Fitting a nanobody to a DtxR family transcriptional regulator

A surface that mixes oily, polar and charged groups poses a chemical problem: a binder must cover the hydrophobic parts without stripping water from polar groups it cannot pair. The site on this target, a DtxR family transcriptional regulator from Tissierellia, presented such a mixture, with leucines and acidic residues on helices beside a short polar loop. All structures and binding outcomes described here were computed, not measured.

Target sequence, possibly one domain of the protein: MSKSESQEMYLKTILLLRLGNQTSRSVDVANELGYSKASVSRAVSLLKGEKLIEVVEGGEIVFTNKGKEKALSVLERYKVLVKILKKLGLDDEEADEEACKLEHVIGDELYAKLKEFSEREDG

Starting nanobody, 116 residues: QVQLVESGGGLVRTGGSLRLSCAASGSISRFNFAKWYRQAPGLQREWIATIARRGSPLYASSVEGRFTGSRENEETVYLYLNNLEPEDTAVYYCEVFLKVEVKNYWGQGTQVTVSS

Here is the predicted structure of the unmutated complex.
């Protein structure tokens, strides 16, 4: 997984925690991903350094405007991919796993076509 | 479609215990975390516990040490209420978050009444 793809995964995870009304501290991210505290701490430091997130009093992670836009973009890809994969017959666990692999690697042109496809009605 | 059903509420004396459950119907086999809230008459809804798939549960200070959250499997979440006091009287709600839908679901609530 490239640096950019890793950052996208962390940003999406932070966003999902917040959408689920959960605290979004480094420990919460580590628990959600099943990663070590050291790996997550390193990733959080990198995201701070790129001004994608901030860490406020109490350890809560919050987005900058740039970070939120990037997180929302990745989440949109995830949602489109899950929808398509479930139409293809994958269950929730399979769709989640495969969407998480794909969301970082598909190009913008392919994504646009996949999004259009996902909006079609099936017979 | 996901539907949540809370159960296990009831009338109990001060010092008593109850076990609340939050069960999903349908496809909630992979919820990421569940949260418990309570709402007493005339008050705002209060967060009391969060039970994630991984890691230790989190509790509000008002219930820490008395309440214990746990998961039986990916479909059922419990909240054990111990050493209940009249101030614990409330409707207890669960909320779950489904990652694959990016959506929160709420149950209808279960009444807990603690008498002296």
């Amino acid at each position: 997984m490239s640096k950019s793809e890793s950052q996208e995964m962390y940003l999406k995870t932070i966003l999902l925690l917040r959408l689920g009304n959960q605290t979004s501290r480094s420990v919460d991210v580590a628990n959600e991903l099943g990663y070590s505290k050291a790996s997550v701490s390193r990733a959080v430091s990198l995201l701070k350094g790129e001004k994608l997130i901030e860490v406020v009093e109490g350890g809560e992670i919050v987005f900058t405007n740039k970070g939120k836009e990037k997180a929302l973009s990745v989440l949109e890809r995830y949602k489109v991919l899950v929808k398509i994969l479930k139409k293809l017959g994958l269950d929730d666990e399979e769709a989640d796993e495969e969407a998480c692999k794909l969301e970082h690697v598909i190009g913008d042109e392919l994504y646009a076509k996949l999004k259009e496809f996902s909006e079609r009605e099936d017979g | 479609q996901v539907q949540l059903v809370e159960s296990g509420g009831g009338l109990v004396r001060t010092g008593g215990s109850l076990r609340l459950s939050c069960a999903a119907s349908g496809s909630i086999s992979r919820f990421n975390f569940a949260k418990w809230y309570r709402q007493a008459p005339g008050l705002q809804r209060e967060w009391i516990a969060t039970i994630a798939r991984r890691g230790s549960p989190l509790y509000a200070s008002s219930v820490e040490g008395r309440f214990t959250g746990s998961r039986e499997n990916e479909e059922t979440v419990y909240l054990y209420l111990n050493n209940l006091e009249p101030e614990d009287t409330a409707v207890y709600y669960c909320e779950v978050f489904l990652k694959v839908e990016v959506k929160n679901y709420w149950g209808q609530g279960t009444q807990v009444t603690v008498s002296s």

Residues were numbered sequentially along each chain, not by an antibody scheme. Mutations fell in the binder's three recognition loops, CDR1 to CDR3. Each design was built on, and compared with, the best so far, called the working design.

1. In CDR1, arginine 30 was changed to serine and phenylalanine 33 to isoleucine. Arg30 had rested against target Glu93, and Phe33 against target Leu17 and Gln22. The result was a looser predicted binder than the working design. Ser30 touched target Asp96 instead, and Ile33 kept only Gln22. Removing a positive charge beside acidic residues may have hurt, but the mutations were not separated here.

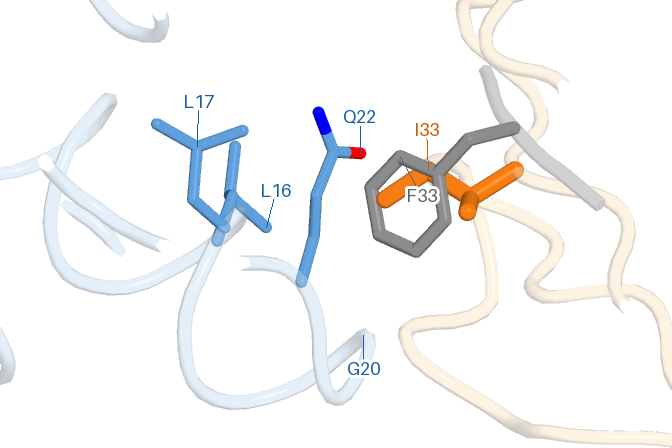
Phenylalanine 33 to isoleucine near target Leu16, Leu17, Gly20 and Gln22, with the old side chain gray, the new one orange and target residues blue. Throughout, dashed lines are the polar contacts of just the one model drawn; the text follows the consensus of the predictions, so the two can differ.

2. In CDR3, phenylalanine 97 was changed to leucine. Its ring had covered Leu16, Leu19 and Gly20 at the end of a target helix. In this variant, predicted binding was far weaker. No reliable bound arrangement emerged. Glycine leaves the helix backbone exposed, and a broad ring plausibly covered that spot better than leucine could.

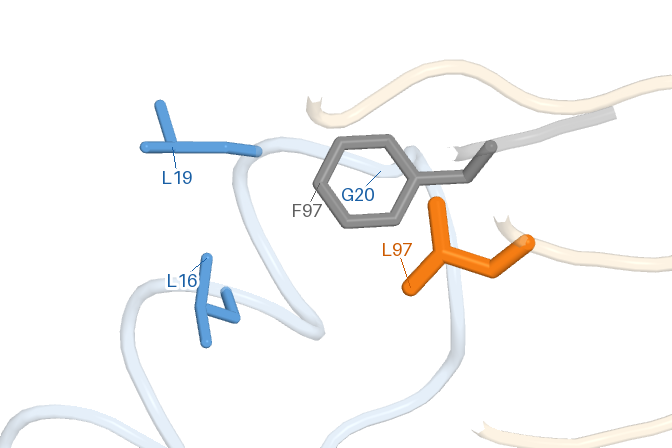
Phenylalanine 97 to leucine, with target Leu16, Leu19 and Gly20.

3. Phenylalanine 31, a CDR1 residue with no lasting target contact, was changed to isoleucine. The computed effect on binding was about neutral, and the mutation was not kept. Ile31 also stayed clear of the target, while binder Val102 traded target Leu16 for Tyr78. The ring apparently contributed little to the interface.

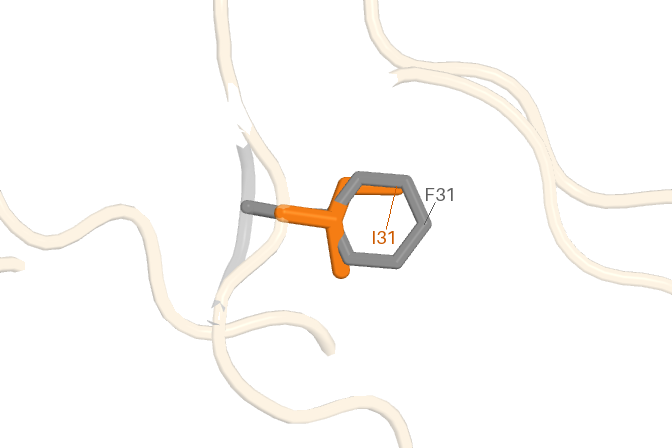
Phenylalanine 31 to isoleucine, with no target residue close enough to draw.

4. Phenylalanine 97 was changed to isoleucine, again replacing the ring over target Leu16, Leu19 and Gly20. With this mutation, the binder ranked far below the working design in predicted affinity. It could not be placed on the target with confidence. Together with design 2, this suggested that hydrophobicity alone was insufficient here, and that size and shape mattered.

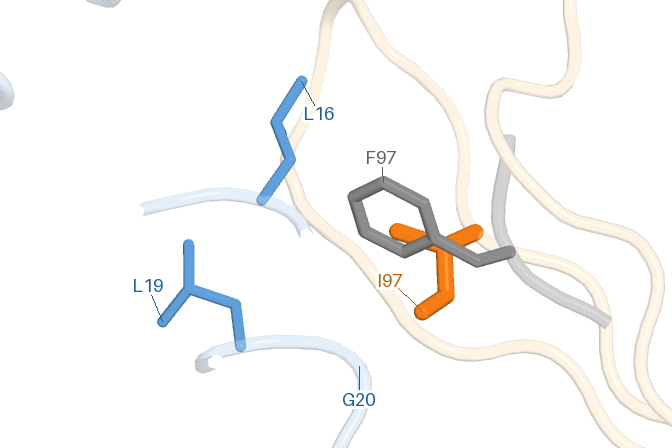
Phenylalanine 97 to isoleucine, with target Leu16, Leu19 and Gly20.

5. This design changed asparagine 32 to phenylalanine, arginine 53 to histidine, leucine 98 to isoleucine and valine 100 to threonine. Asn32 had hydrogen-bonded to target Glu32, and Val100 had touched target Asp92 and Asp96; the other two had no steady contacts. The set was predicted to raise affinity, and it became the working design. Phe32 lay against target Leu16 and Glu32, and His53 met that same glutamate, hydrogen-bonding through its own backbone. Thr100 touched target Val82 and hydrogen-bonded to Asp92, while Ile98 stayed uninvolved. Elsewhere, the binder's Arg30 backbone gained a hydrogen bond to target Asp92, while binder Glu95 and Asn104 lost their bonds to the target. Covering a leucine with a ring and offering a hydroxyl to a carboxylate both made chemical sense, but no single mutation could be credited.

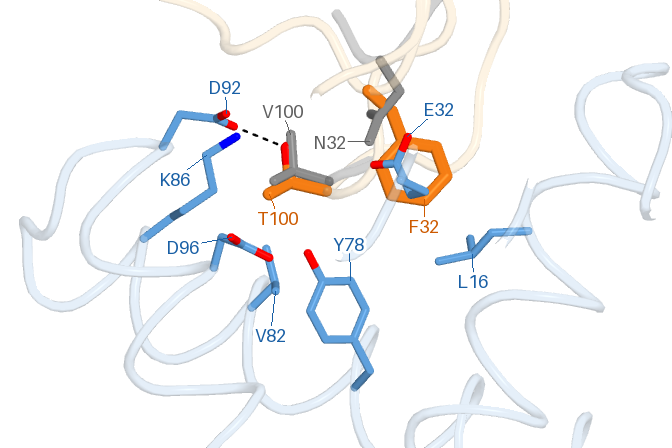
Valine 100 to threonine and asparagine 32 to phenylalanine, with target residues including Leu16, Glu32, Val82 and Asp92.

6. In CDR2, glycine 55 was changed to tyrosine and leucine 58 to methionine. Gly55 had grazed target Asn31, and Leu58 target Gln22 and Asp28. The resulting binder was modelled as about as tight as the working design, which stayed. Tyr55 hydrogen-bonded to target Gln22 and leaned on Asn31, while Met58 made no steady contact. Binder residues 52 to 54 lost contacts with target Asn31 and Glu32, so gains and losses may have cancelled.

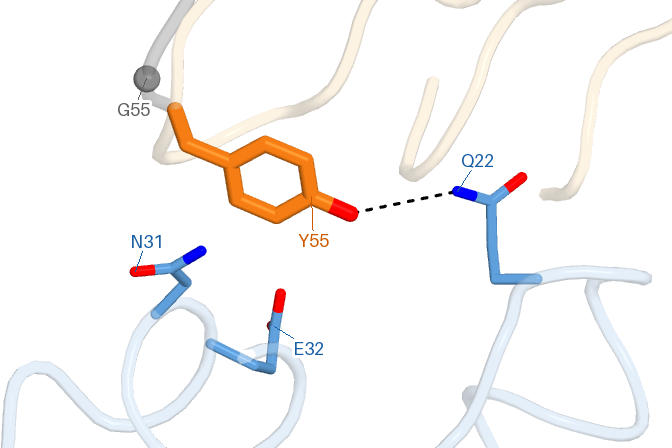
Glycine 55 to tyrosine, the old binder overlaid on the new pose, with target Gln22, Asn31 and Glu32.

7. The mutations were phenylalanine 32 to tyrosine, arginine 54 to lysine, glycine 55 to leucine and threonine 100 to aspartate. On the target, Phe32 had touched Leu16 and Glu32; Arg54 had met Asn31, Leu33 and Gly34; Gly55 had brushed Asn31; and Thr100 had engaged Val82 and Asp92. In this variant, computed binding was far weaker. There was no dependable pose to inspect. Repulsion between the new aspartate and target Asp92 and Asp96 was one possible cause.

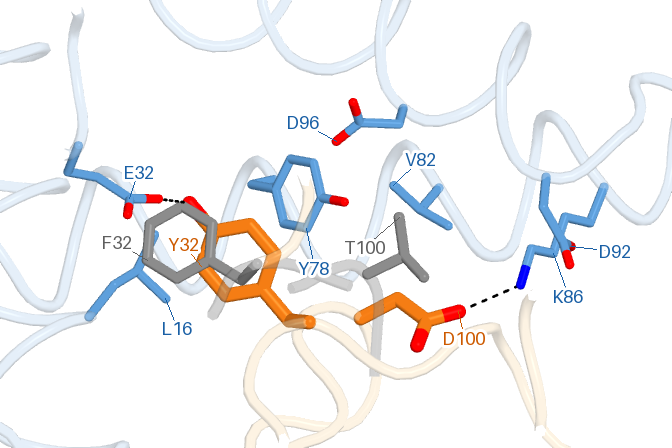
Threonine 100 to aspartate and phenylalanine 32 to tyrosine, with target residues including Leu16, Glu32, Asp92 and Asp96.

8. In CDR3, asparagine 104, which had only skimmed target Leu19 and Gly20, was changed to histidine. The predicted effect was roughly neutral, so the working design stood. His104 hydrogen-bonded to the backbone of target Leu19 and covered Gly20. Meanwhile, CDR2 lost contacts with target Asn31 and Glu32, perhaps offsetting the gain.

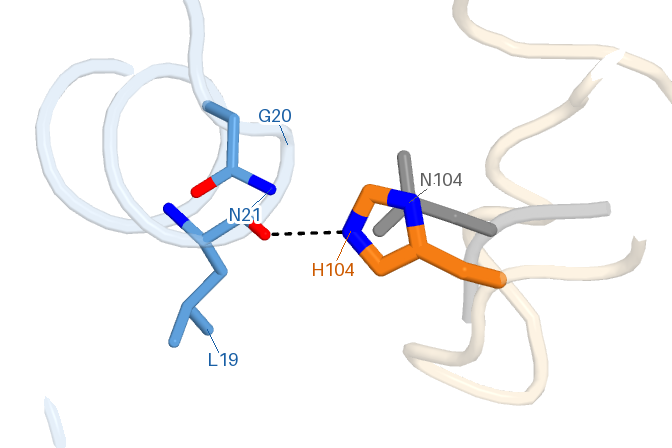
Asparagine 104 to histidine, with target Leu19, Gly20 and Asn21.

9. Phenylalanine 33, by now lying against target Leu17, Gly20 and Gln22, was changed to isoleucine on its own. The binder ranked far above the working design in predicted affinity and replaced it. Ile33 kept the same neighbours, so its contacts alone did not explain the gain. Binder Lys35 settled against target Asn21, and binder Asn104 regained its hydrogen bond to the target's Leu19 backbone, although CDR2 lost contacts. The smaller side chain may have let the binder seat better. In design 1, this mutation had come with Ser30 and an earlier background, a reminder that a combination says little about each member.

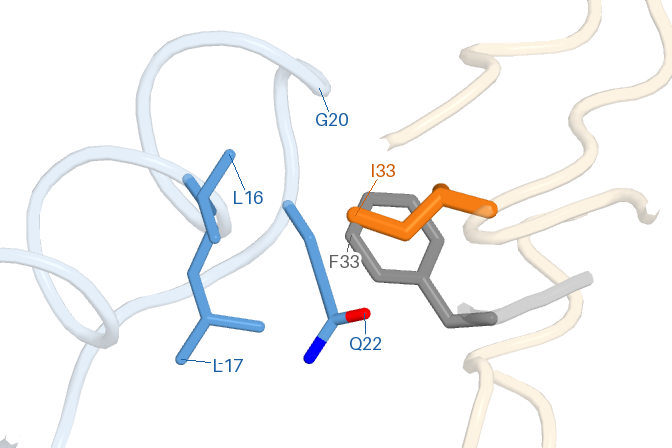
Phenylalanine 33 to isoleucine, with target Leu16, Leu17, Gly20 and Gln22.

10. This design changed isoleucine 28 to serine, phenylalanine 32 to tryptophan, glycine 55 to alanine and phenylalanine 97 to leucine. Ile28 and Gly55 had grazed target Asp92 and Asn31, respectively; Phe32 had touched target Glu32, and Phe97 target Leu16, Leu19 and Gly20. According to the model, affinity fell sharply. Trp32 reached target Leu16 and Leu17 and hydrogen-bonded to Glu32, while Ser28 and Ala55 remained peripheral. Leu97 lost target Leu16, and binder Lys35 and Asn104 lost hydrogen bonds to the target backbone. Design 2 made Leu97 the leading suspect.

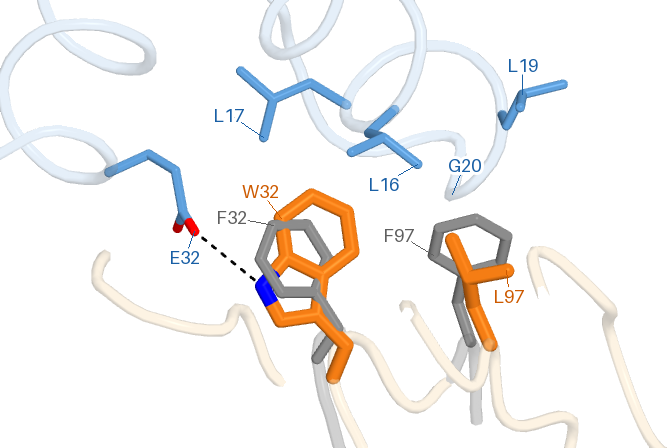
Phenylalanine 32 to tryptophan and phenylalanine 97 to leucine, with target Leu16, Leu17, Leu19, Gly20 and Glu32.

11. Next came arginine 30 to proline, isoleucine 33 to phenylalanine, alanine 52 to valine and phenylalanine 97 to tyrosine. Arg30 had formed salt bridges with target Asp92 and Asp96, Ala52 had brushed target Gln22, and Ile33 and Phe97 had covered the leucines around target Gly20. The result was a much looser predicted binder. The pose shifted: Pro30 touched both aspartates without pairing their charges, Phe33 kept only target Gln22, Val52 met target Asn31, and Tyr97 hydrogen-bonded to the target's Leu16 backbone but left Leu19. Losing the salt bridges and undoing design 9 probably both contributed.

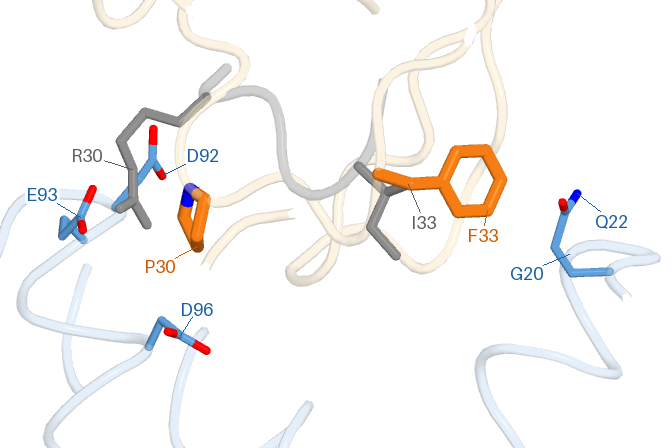
Arginine 30 to proline and isoleucine 33 to phenylalanine, the old binder overlaid on the new pose, with target Gly20, Gln22, Asp92, Glu93 and Asp96.

12. The mutations were arginine 30 to tyrosine, isoleucine 33 to glutamine, lysine 99 to isoleucine and threonine 100 to leucine. Arg30, Lys99 and Thr100 had supplied salt bridges or hydrogen bonds to the target's Asp92 and Asp96 patch, and Ile33 had touched target Leu17, Gly20 and Gln22. In this variant, modelled binding was weaker. In a shifted pose, Tyr30 hydrogen-bonded to target Asp92 and Gln33 to target Glu32, while Ile99 met target Tyr78 and Leu100 target Lys79. Removing Lys99 relieved a close approach to the like-charged target Lys12, but the lost salt bridges may have mattered more.

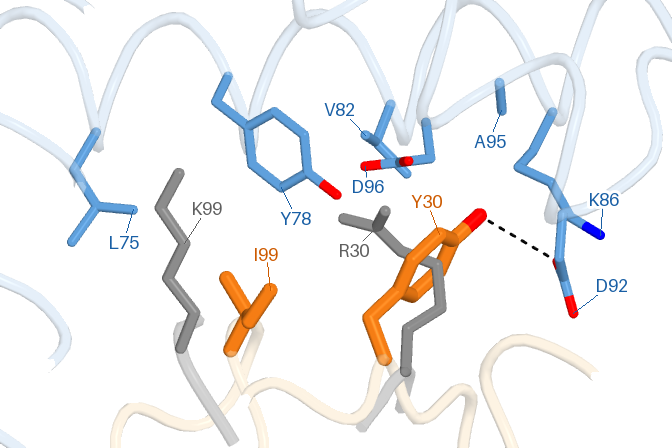
Arginine 30 to tyrosine and lysine 99 to isoleucine, the old binder overlaid on the new pose, with target residues including Tyr78, Val82, Asp92 and Asp96.

13. Serine 56 was changed to proline and asparagine 104 to histidine. Ser56 had made no steady contact, and Asn104 had hydrogen-bonded to the backbone of target Leu19. The predicted effect was an improvement, and both mutations entered the working design. His104 kept that bond and added contact with target Gly20, while Pro56 just reached target Asn31. Proline may have stiffened CDR2, but His104 had been tried alone only on an earlier background, so the credit could not be divided.

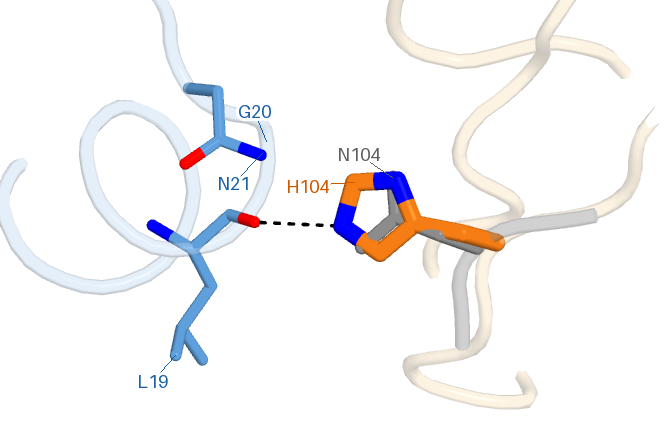
Asparagine 104 to histidine, with target Leu19, Gly20 and Asn21.

14. Isoleucine 33, nestled against target Leu17, Gly20 and Gln22, was changed to serine. With it, the binder ranked below the working design in computed affinity. Ser33 hydrogen-bonded to the backbone of target Gly20 and still touched Gln22, but lost Leu17. The new polar bond apparently did not repay the lost hydrophobic contact.

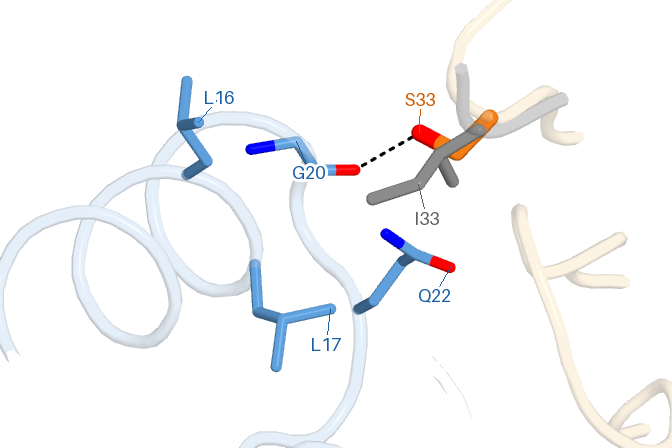
Isoleucine 33 to serine, with target Leu16, Leu17, Gly20 and Gln22.

15. Arginine 30 was changed to glycine. It had paired with target Asp92 and Asp96 and lain against Glu93. The model indicated that the mutation probably lowered affinity. Gly30 made no lasting contact, and binder Thr100 lost touch with target Asp96. This supported a role for arginine at the acidic patch, although glycine's flexibility could also have contributed.

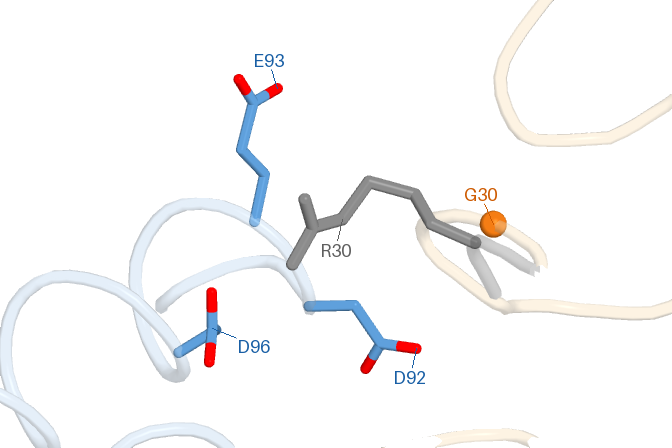
Arginine 30 to glycine, with target Asp92, Glu93 and Asp96.

16. Phenylalanine 32, which had spanned target Leu16 and Glu32, was changed to serine. The resulting binder was predicted to be far looser. Ser32 held neither partner, and binder Arg30 lost its hold on target Asp92. The ring therefore seemed both to fill space at the interface and to position the neighbouring part of CDR1.

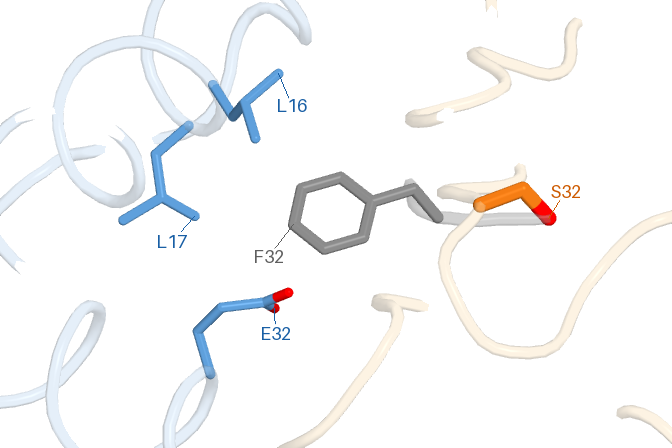
Phenylalanine 32 to serine, with target Leu16, Leu17 and Glu32.

17. This design changed arginine 30 to phenylalanine, arginine 54 to serine, phenylalanine 97 to methionine and threonine 100 to serine. Arg30 and Thr100 had engaged target Asp92 and Asp96, Arg54 target Glu32, and Phe97 target Leu16, Leu19 and Gly20. In this variant, expected binding was far weaker. Met97 kept the ring's partners, but Phe30 touched only target Asp96, Ser100 kept only target Val82, and Ser54 moved to target Asn31. Lost polar bonds to the aspartates offered one explanation, though methionine may also have fitted less well.

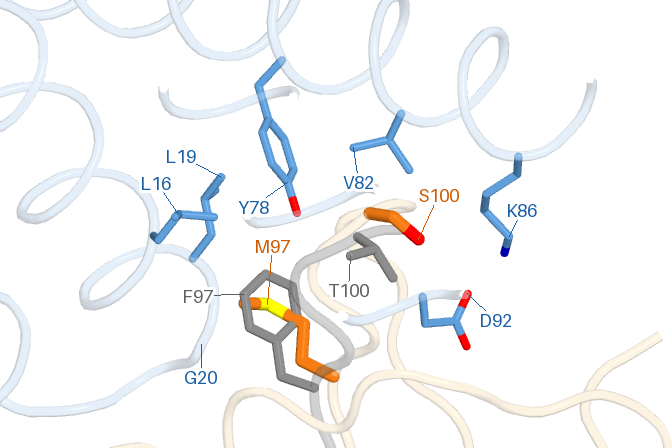
Threonine 100 to serine and phenylalanine 97 to methionine, with target residues including Leu16, Leu19, Val82 and Asp92.

18. Phenylalanine 32 was changed to leucine and alanine 52 to lysine. Phe32 had rested on target Leu16 and Glu32, and Ala52 had skimmed target Gln22. The computed effect was a large reduction in binding. Leu32 kept only target Leu16, while Lys52 touched target Gln22 and formed a salt bridge with Asp28. Binder Arg30 lost its salt bridge to target Asp96. The resemblance to design 16 pointed to the missing ring, without clearing the lysine.

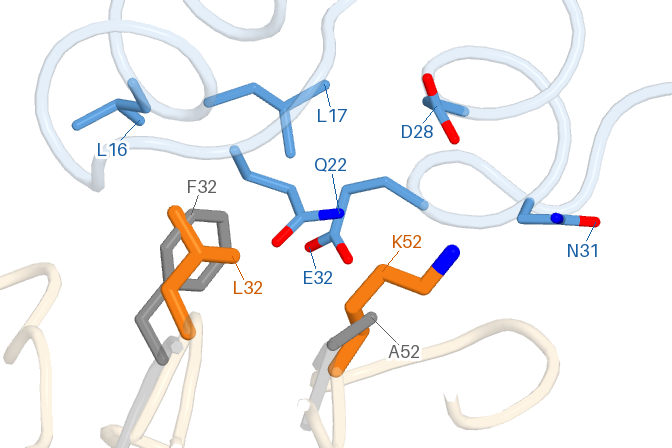
Phenylalanine 32 to leucine and alanine 52 to lysine, with target residues including Leu16, Gln22, Asp28 and Glu32.

Design 13 was the best overall, with a confidently modelled interface and far better predicted binding than the start. It carried Phe32, His53, Ile98 and Thr100 from design 5, Ile33 from design 9, and its own Pro56 and His104.

Final sequence: QVQLVESGGGLVRTGGSLRLSCAASGSISRFFIAKWYRQAPGLQREWIATIAHRGPPLYASSVEGRFTGSRENEETVYLYLNNLEPEDTAVYYCEVFIKTEVKHYWGQGTQVTVSS

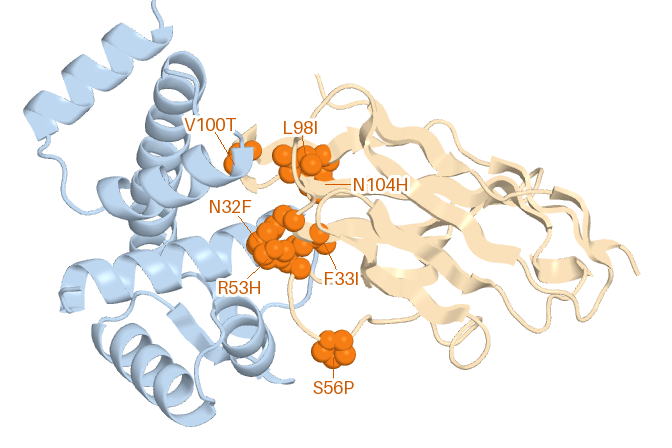
The whole final complex, with the target pale blue, the binder pale orange and side chains that differ from the start as orange spheres.

The predictions favored a closely shaped hydrophobic cover for target Leu16, Leu17, Leu19 and Gly20: phenylalanine at binder positions 32 and 97, and the smaller isoleucine at 33. Facing target Asp92 and Asp96, they favored positive charges and a neutral hydroxyl, supplied by binder Arg30, Lys99 and Thr100, though only Arg30 was tested alone. At the rim, binder Lys35 and His104 hydrogen-bonded to the target backbone, and His53 to target Glu32. The predictions argued against leucine or isoleucine at binder position 97, serine at 32 or 33 and glycine at 30, and less directly against an acid at 100 or larger rings at 32 and 97. New hydrogen bonds or salt bridges did not rescue predicted binding when the central side chains were lost.